The target is a PaaI family thioesterase from Pseudomonadota. The site is a face of its beta sheet, together with nearby loops, and the binder is a 63-residue minibinder with two helices.

Target sequence: MTDIPAGFEPFYRKSPVTEPWEPIYCKKTPDAVVLAVRLAKAHTNARGFAHGGFISALADNAMGHSLVSKLDPERQSAVTVNLTVDFLGSAQIGQWVEFTTTFVKTGGTLCFTQCFVSADGVPVARANAVFRVVERTI

Starting binder: FLLAGITEQEVEDAKEALQEQNEIALKKIAGQFSKEQIEALRKHVSAEVQRTYDEYKAVYESQ

The two are predicted to dock like this:
Amino acid sequence: MTDIPAGFEPFYRKSPVTEPWEPIYCKKTPDAVVLAVRLAKAHTNARGFAHGGFISALADNAMGHSLVSKLDPERQSAVTVNLTVDFLGSAQIGQWVEFTTTFVKTGGTLCFTQCFVSADGVPVARANAVFRVVERTI
Amino acid sequence: FLLAGITEQEVEDAKEALQEQNEIALKKIAGQFSKEQIEALRKHVSAEVQRTYDEYKAVYESQ
């Protein structure tokens, strides 16, 4: 019921768009910030499956945080230019859903990422994003 | 505008990165789907790369 896999802890960032989906967990690795949820009603469509919009938003979030972790986070941020999601399967309430960024290629201004979304270890979506690196103000 | 100032190198970088990502994804999921489903997905994601490339190239050329 409340078991979370080893290495995950509550996600340290808060934002208004993700507040309804809490608790969100993270696992920091050398290459990425993995996000995860225990799928619950708040993450689902009317039929009890993970909502495509929820999947898309958290995949974007996971890719963005993973990218920025490889930049200078005090001076740089990233803005989503393009987000594409391929839905491969479904996830149900009770499953552990992980958003893992496995590809990050940084360029000058544009950066490219790919994320796999798994439910209990089985891929259910693939996402990619193009980000523009911007300088933080203040 | 988020693509403002895109360079020719960045247009090519986008194509290359998206193609590489697609190969990784198709290999990762190959065991979950039939050969016909994988081929359909390959066609779909290849068309997406081409559309992105054309869009970015058009922005570059308009500058």

The binder's opening loop lies against target Val79, Val81, Leu110 and Arg132. Its first helix crosses target Phe112, Phe103 and Phe116, and its second passes near target Asp86. Every structure and outcome here is computed, and none comes from an experiment. Edits always name binder residues, and each variant is compared with the working design, the best one so far.

Q: Binder Thr52, in the second helix, has no lasting contact with the target. How does T52I look for binding?

A: Promising: predicted binding improves. Ile52 only grazes target Asn82, while binder Asn22 gains a hydrogen bond to target Arg126. Isoleucine suits a helix better than threonine, so the benefit may be indirect. T52I enters the working design.

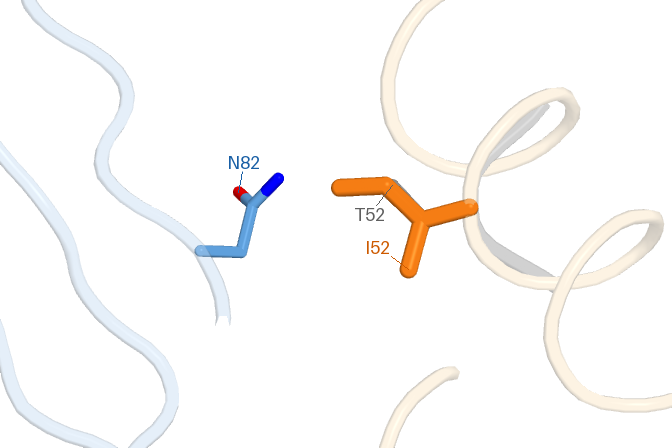
T52I beside target Asn82, with the old side chain in gray, the new one in orange and target residues in blue. Each close-up shows one of several predicted models, with close polar atoms joined by dashes; the text follows the consensus of the predictions, so the two can differ.

Q: Binder Ala14, in the first helix, rests against target Phe112. Does A14V strengthen the binder's hold?

A: No, modelled binding gets weaker. Val14 still meets Phe112, but its branched side chain may fit the space or the helix less comfortably. Ala14 stays.

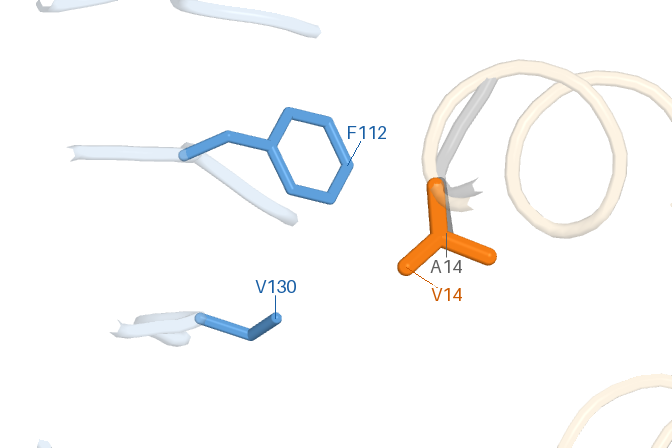
A14V with target Phe112 and Val130.

Q: Binder Phe1 brushes target Arg132, Leu2 lies on target Val79 and Val81 with a backbone hydrogen bond to Arg132, and Lys28 meets target Phe116. Is binding up, down or flat after F1P, L2D and K28F?

A: Far down, in the prediction. Pro1 makes no lasting contact and Asp2 keeps only Val81, although Phe28 adds target Pro123. Putting a charge on the valine patch is a plausible cost, but the edits cannot be separated.

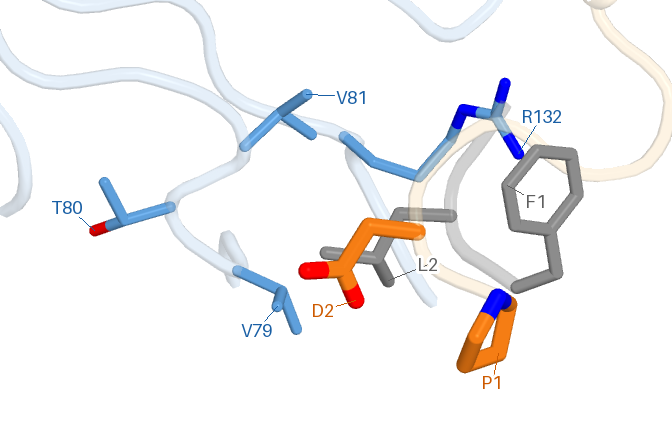
L2D and F1P with target Val79, Thr80, Val81 and Arg132.

Q: Binder Ala25 sits against target Phe116 and Arg126, and binder Phe33, between the helices, against target Leu88. How do A25V and F33L alter the interaction?

A: The computed interaction is greatly diminished. Val25 keeps the same neighbours, but both Leu33 and binder Ile29 let go of Leu88. Losing that hydrophobic cover may explain the drop.

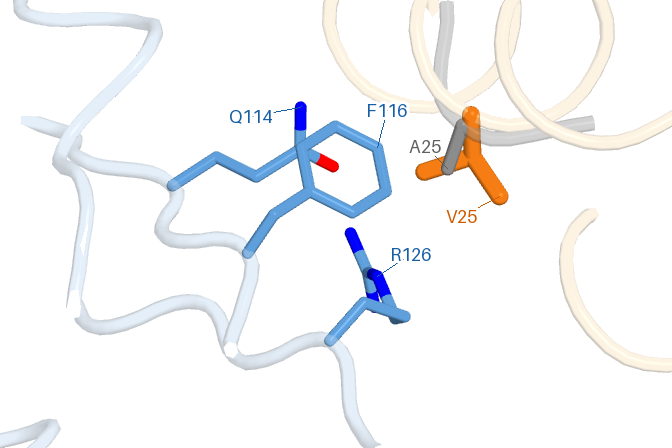
A25V with target Gln114, Phe116 and Arg126.

Q: In the first helix, binder Glu20 leans on target Phe103, and binder Asn22 hydrogen bonds to target Arg126. How do E20F and N22E look?

A: Very poor: predicted binding deteriorates sharply. A ring near phenylalanine and an acid near arginine sound reasonable, yet the binder can no longer be placed reliably, leaving no contacts to explain why.

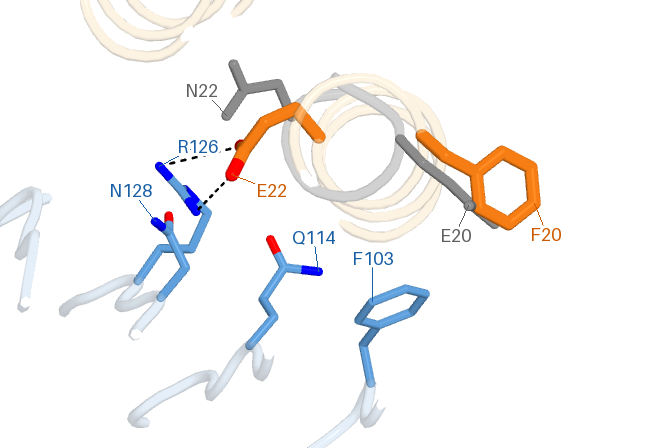
N22E and E20F with target Phe103, Gln114, Arg126 and Asn128.

Q: Binder Leu18, in the first helix, just grazes target Asn128. Does L18H tighten the hold?

A: No, binding is expected to be far weaker, and the binder's placement becomes uncertain. So light a contact hardly explains this. Leucine may support the binder's own fold in a way that the more polar histidine cannot.

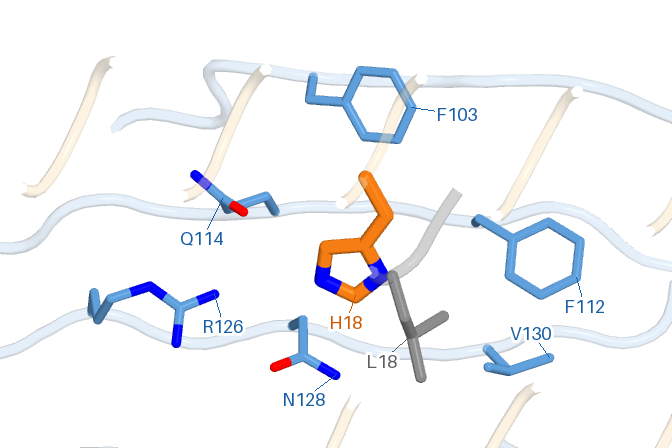
L18H with target residues including Phe112, Asn128 and Val130.

Q: Binder Glu20 touches target Phe103, and binder Gln32, at the end of the first helix, touches target Pro123. Up, down or flat after E20Y and Q32F?

A: Down, as modelled. Tyr20 keeps Phe103 and Phe32 spans target Val122 and Pro123, but binder Ile24 loses Phe103. The larger rings may disturb existing packing.

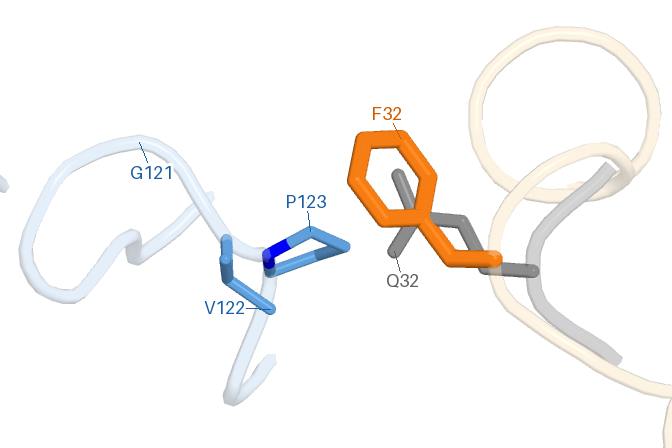
Q32F with target Gly121, Val122 and Pro123.

Q: In the opening loop, binder Ala4 hydrogen bonds through its backbone to target Arg132, and binder Ile6 rests on target Leu110. What do A4Q and I6T do to the interaction?

A: The predicted interaction is much diminished, with no dependable bound arrangement. Threonine may cover Leu110 less well than isoleucine, though Gln4 could also be responsible.

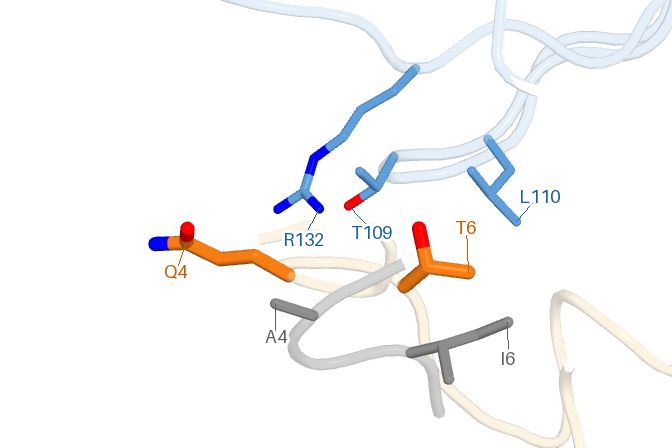
I6T and A4Q, laid onto the working design's pose, with target Thr109, Leu110 and Arg132.

Q: Binder Glu10 hydrogen bonds to target Thr109, Leu18 brushes target Asn128, and Ala25 meets target Phe116 and Arg126. How do E10D, L18H and A25L look?

A: Very poor: computed binding falls steeply, and the binder's position is unresolved. L18H did this alone, so we learn little about its companions.

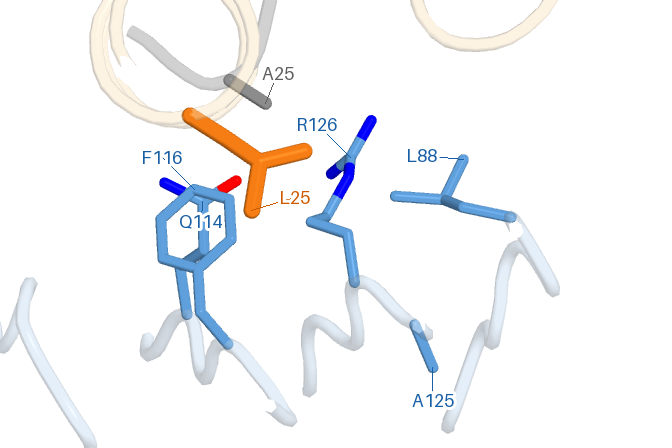
A25L, laid onto the working design's pose, with target residues including Leu88, Phe116 and Arg126.

Q: Binder Ala25 contacts target Phe116 and Arg126, Ile29 contacts target Leu88, and Glu48, in the second helix, has no stable partner. Do A25L, I29V and E48R strengthen the hold?

A: Yes, predicted binding strengthens. Leu25 brings more hydrophobic surface to the same neighbours, while Val29 only skims target Leu88 and Pro123. Arg48 lies on target Thr84 and forms a salt bridge with Asp86, despite the like charge of nearby Arg126. Fuller packing and charge pairing may both help. All three edits join the working design.

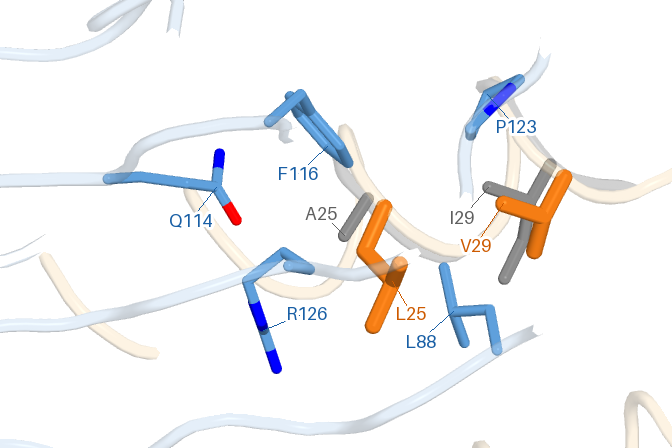
A25L and I29V with target Leu88, Gln114, Phe116, Pro123 and Arg126.

Q: Binder Glu20 still lies against target Phe103. Up, down or flat after E20D?

A: About flat, in the prediction. Asp20 also reaches Phe103, suggesting that the shorter acid suffices. The working design keeps Glu20.

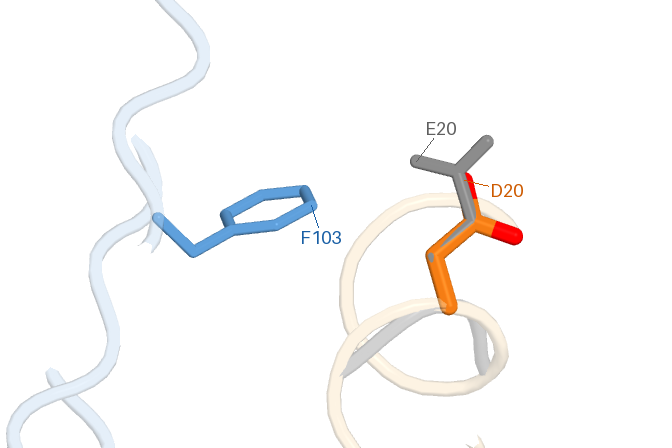
E20D with target Phe103.

Q: Binder Asp13 touches target Phe112, and binder Tyr56 grazes target Val81, Asn82 and Val130. Binder Gln21 nestles against target Phe103 and Gln114, hydrogen bonding to Gln114, Asn128 and the Thr113 backbone. How do D13N, Q21L and Y56H alter the interaction?

A: The modelled interaction is severely diminished, and no reliable placement emerges. Leucine cannot make glutamine's side-chain hydrogen bonds, so Q21L is a natural suspect, though untested alone.

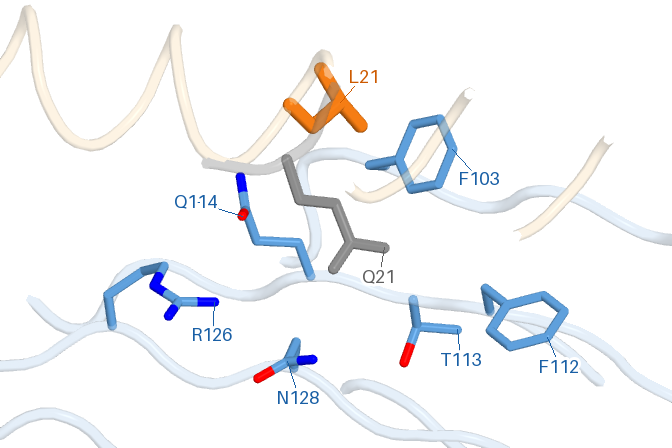
Q21L with target residues including Phe103, Thr113, Gln114 and Asn128.

Q: Binder Glu10 hydrogen bonds to the target loop at Thr109 and Leu110 and leans on Leu110, while binder Val49, in the second helix, has no regular target contact. How do E10D and V49T look?

A: Promising: computed binding improves. Asp10 keeps the bonds to the loop's backbone and fits against both residues. Binder Asp13 gains a salt bridge to target Lys105, and binder Tyr56 settles on Leu110. The shorter acid may draw the binder closer, though Thr49 could contribute. Both edits are carried forward.

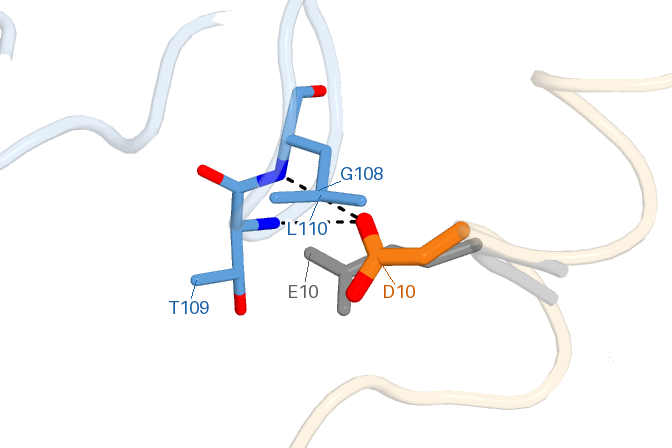
E10D with target Gly108, Thr109 and Leu110.

Q: Binder Leu3 covers target Val81, and binder Arg48 touches target Thr84 and pairs with Asp86. Do L3Y and R48H strengthen the hold?

A: No, predicted binding weakens. Tyr3 keeps Val81 and His48 hydrogen bonds to Thr84, but the salt bridge is gone. A new hydrogen bond from binder His44 to Asp86 may be too little compensation.

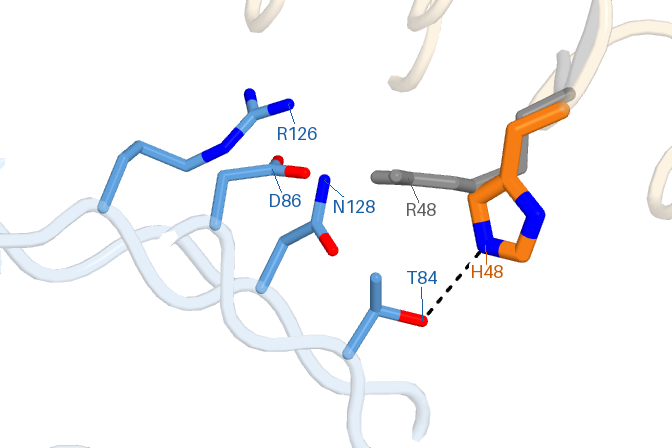
R48H with target Thr84, Asp86, Arg126 and Asn128.

Q: Along the binder's first helix, Ala14 meets target Phe112, Glu16 forms a salt bridge with target Lys105, and Glu20 meets target Phe103. Up, down or flat after A14N, E16Y and E20R?

A: Far down, as computed. Each keeps its neighbour, but Tyr16 cannot form the salt bridge, and binder Gln21 and Asn22 lose their hydrogen bonds to target Asn128 and Arg126. Crowding at position 14 would fit the A14V result, though the cause is not isolated.

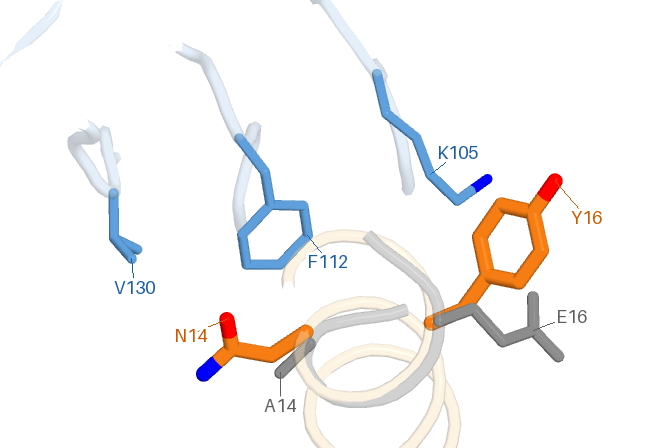
A14N and E16Y with target Lys105, Phe112 and Val130.

Q: Binder Phe1 skims target Arg132, and binder Leu25 presses on target Phe116 and Arg126. How do F1E and L25E change the interaction?

A: The predicted interaction is greatly diminished. Glu1 still skims Arg132. Glu25 forms a salt bridge with Arg126 but sits near target Asp86, and binder Asn22 loses its bond to Arg126. Repulsion and the cost of burying a charge may outweigh the new pairing.

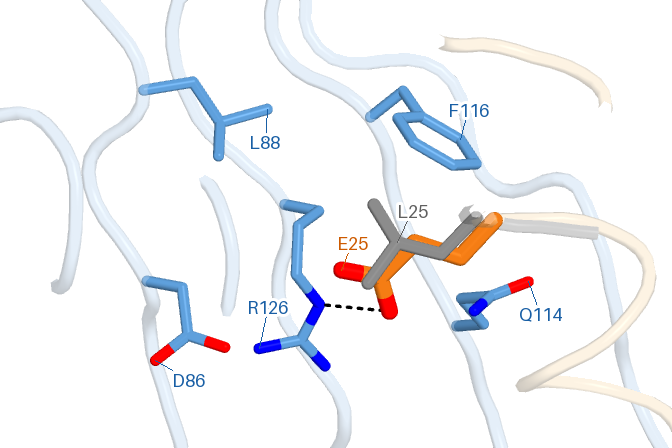
L25E with target Asp86, Leu88, Gln114, Phe116 and Arg126.

Q: Binder Leu3 rests on target Val81, and binder Leu25 on target Phe116 and Arg126. How do L3E and L25Q look?

A: Very poor: modelled binding deteriorates sharply, leaving the bound arrangement in doubt. Both edits make a hydrophobic contact polar, and either could be costly.

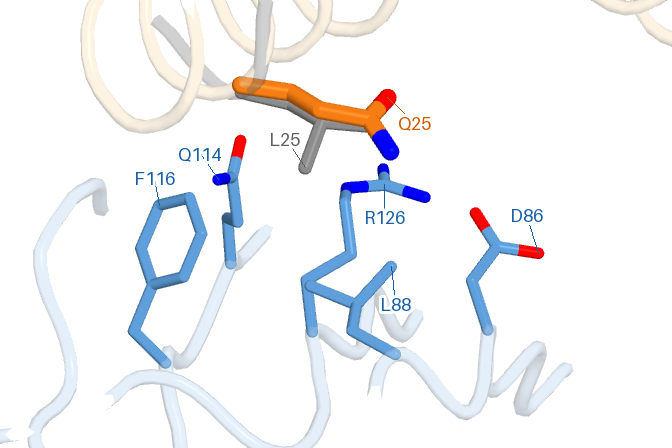
L25Q with target Asp86, Leu88, Gln114, Phe116 and Arg126.

Q: Binder Glu16 pairs with target Lys105. Does E16D strengthen the hold?

A: No, predicted binding stays roughly where it was. Asp16 scarcely reaches Lys105, so this salt bridge seems dispensable, perhaps because binder Asp13 also pairs with that lysine. Glu16 stays.

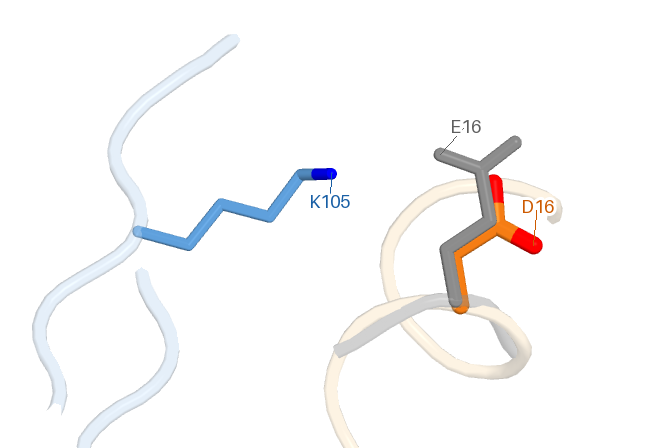
E16D with target Lys105.

The best design overall carries E10D, A25L, I29V, E48R, V49T and T52I. It is predicted to bind far better than the start, with a confidently modelled interface.

Final binder: FLLAGITEQDVEDAKEALQEQNEILLKKVAGQFSKEQIEALRKHVSARTQRIYDEYKAVYESQ

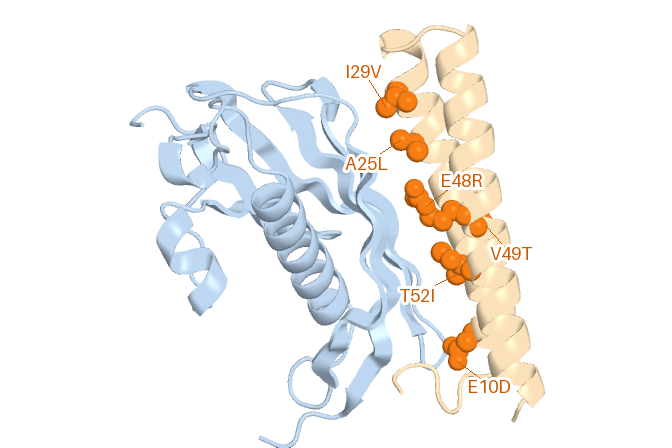
The final complex, with the target in pale blue, the binder in pale orange and side chains that differ from the start as orange spheres.

So what does this target want? The predictions favor hydrophobic cover along the sheet: binder Leu2 and Leu3 on the target's Val79 and Val81 patch, Ile6 on target Leu110, Ile24 and Leu25 on target Phe116, and Phe33 on target Leu88. Against target Phe112, they favor a small alanine at binder position 14.

They also favor well-placed polar groups: binder Asp10 at the backbone of target Thr109 and Leu110, an acid near target Lys105, Gln21 and Asn22 hydrogen bonding to the sheet, and Arg48 facing target Asp86. Most of these preferences are inferred from combined edits.

The predictions discourage extra bulk at binder position 14 and histidine in place of Leu18. Less directly, they also count against polar replacements for the hydrophobic contacts and large rings at position 20.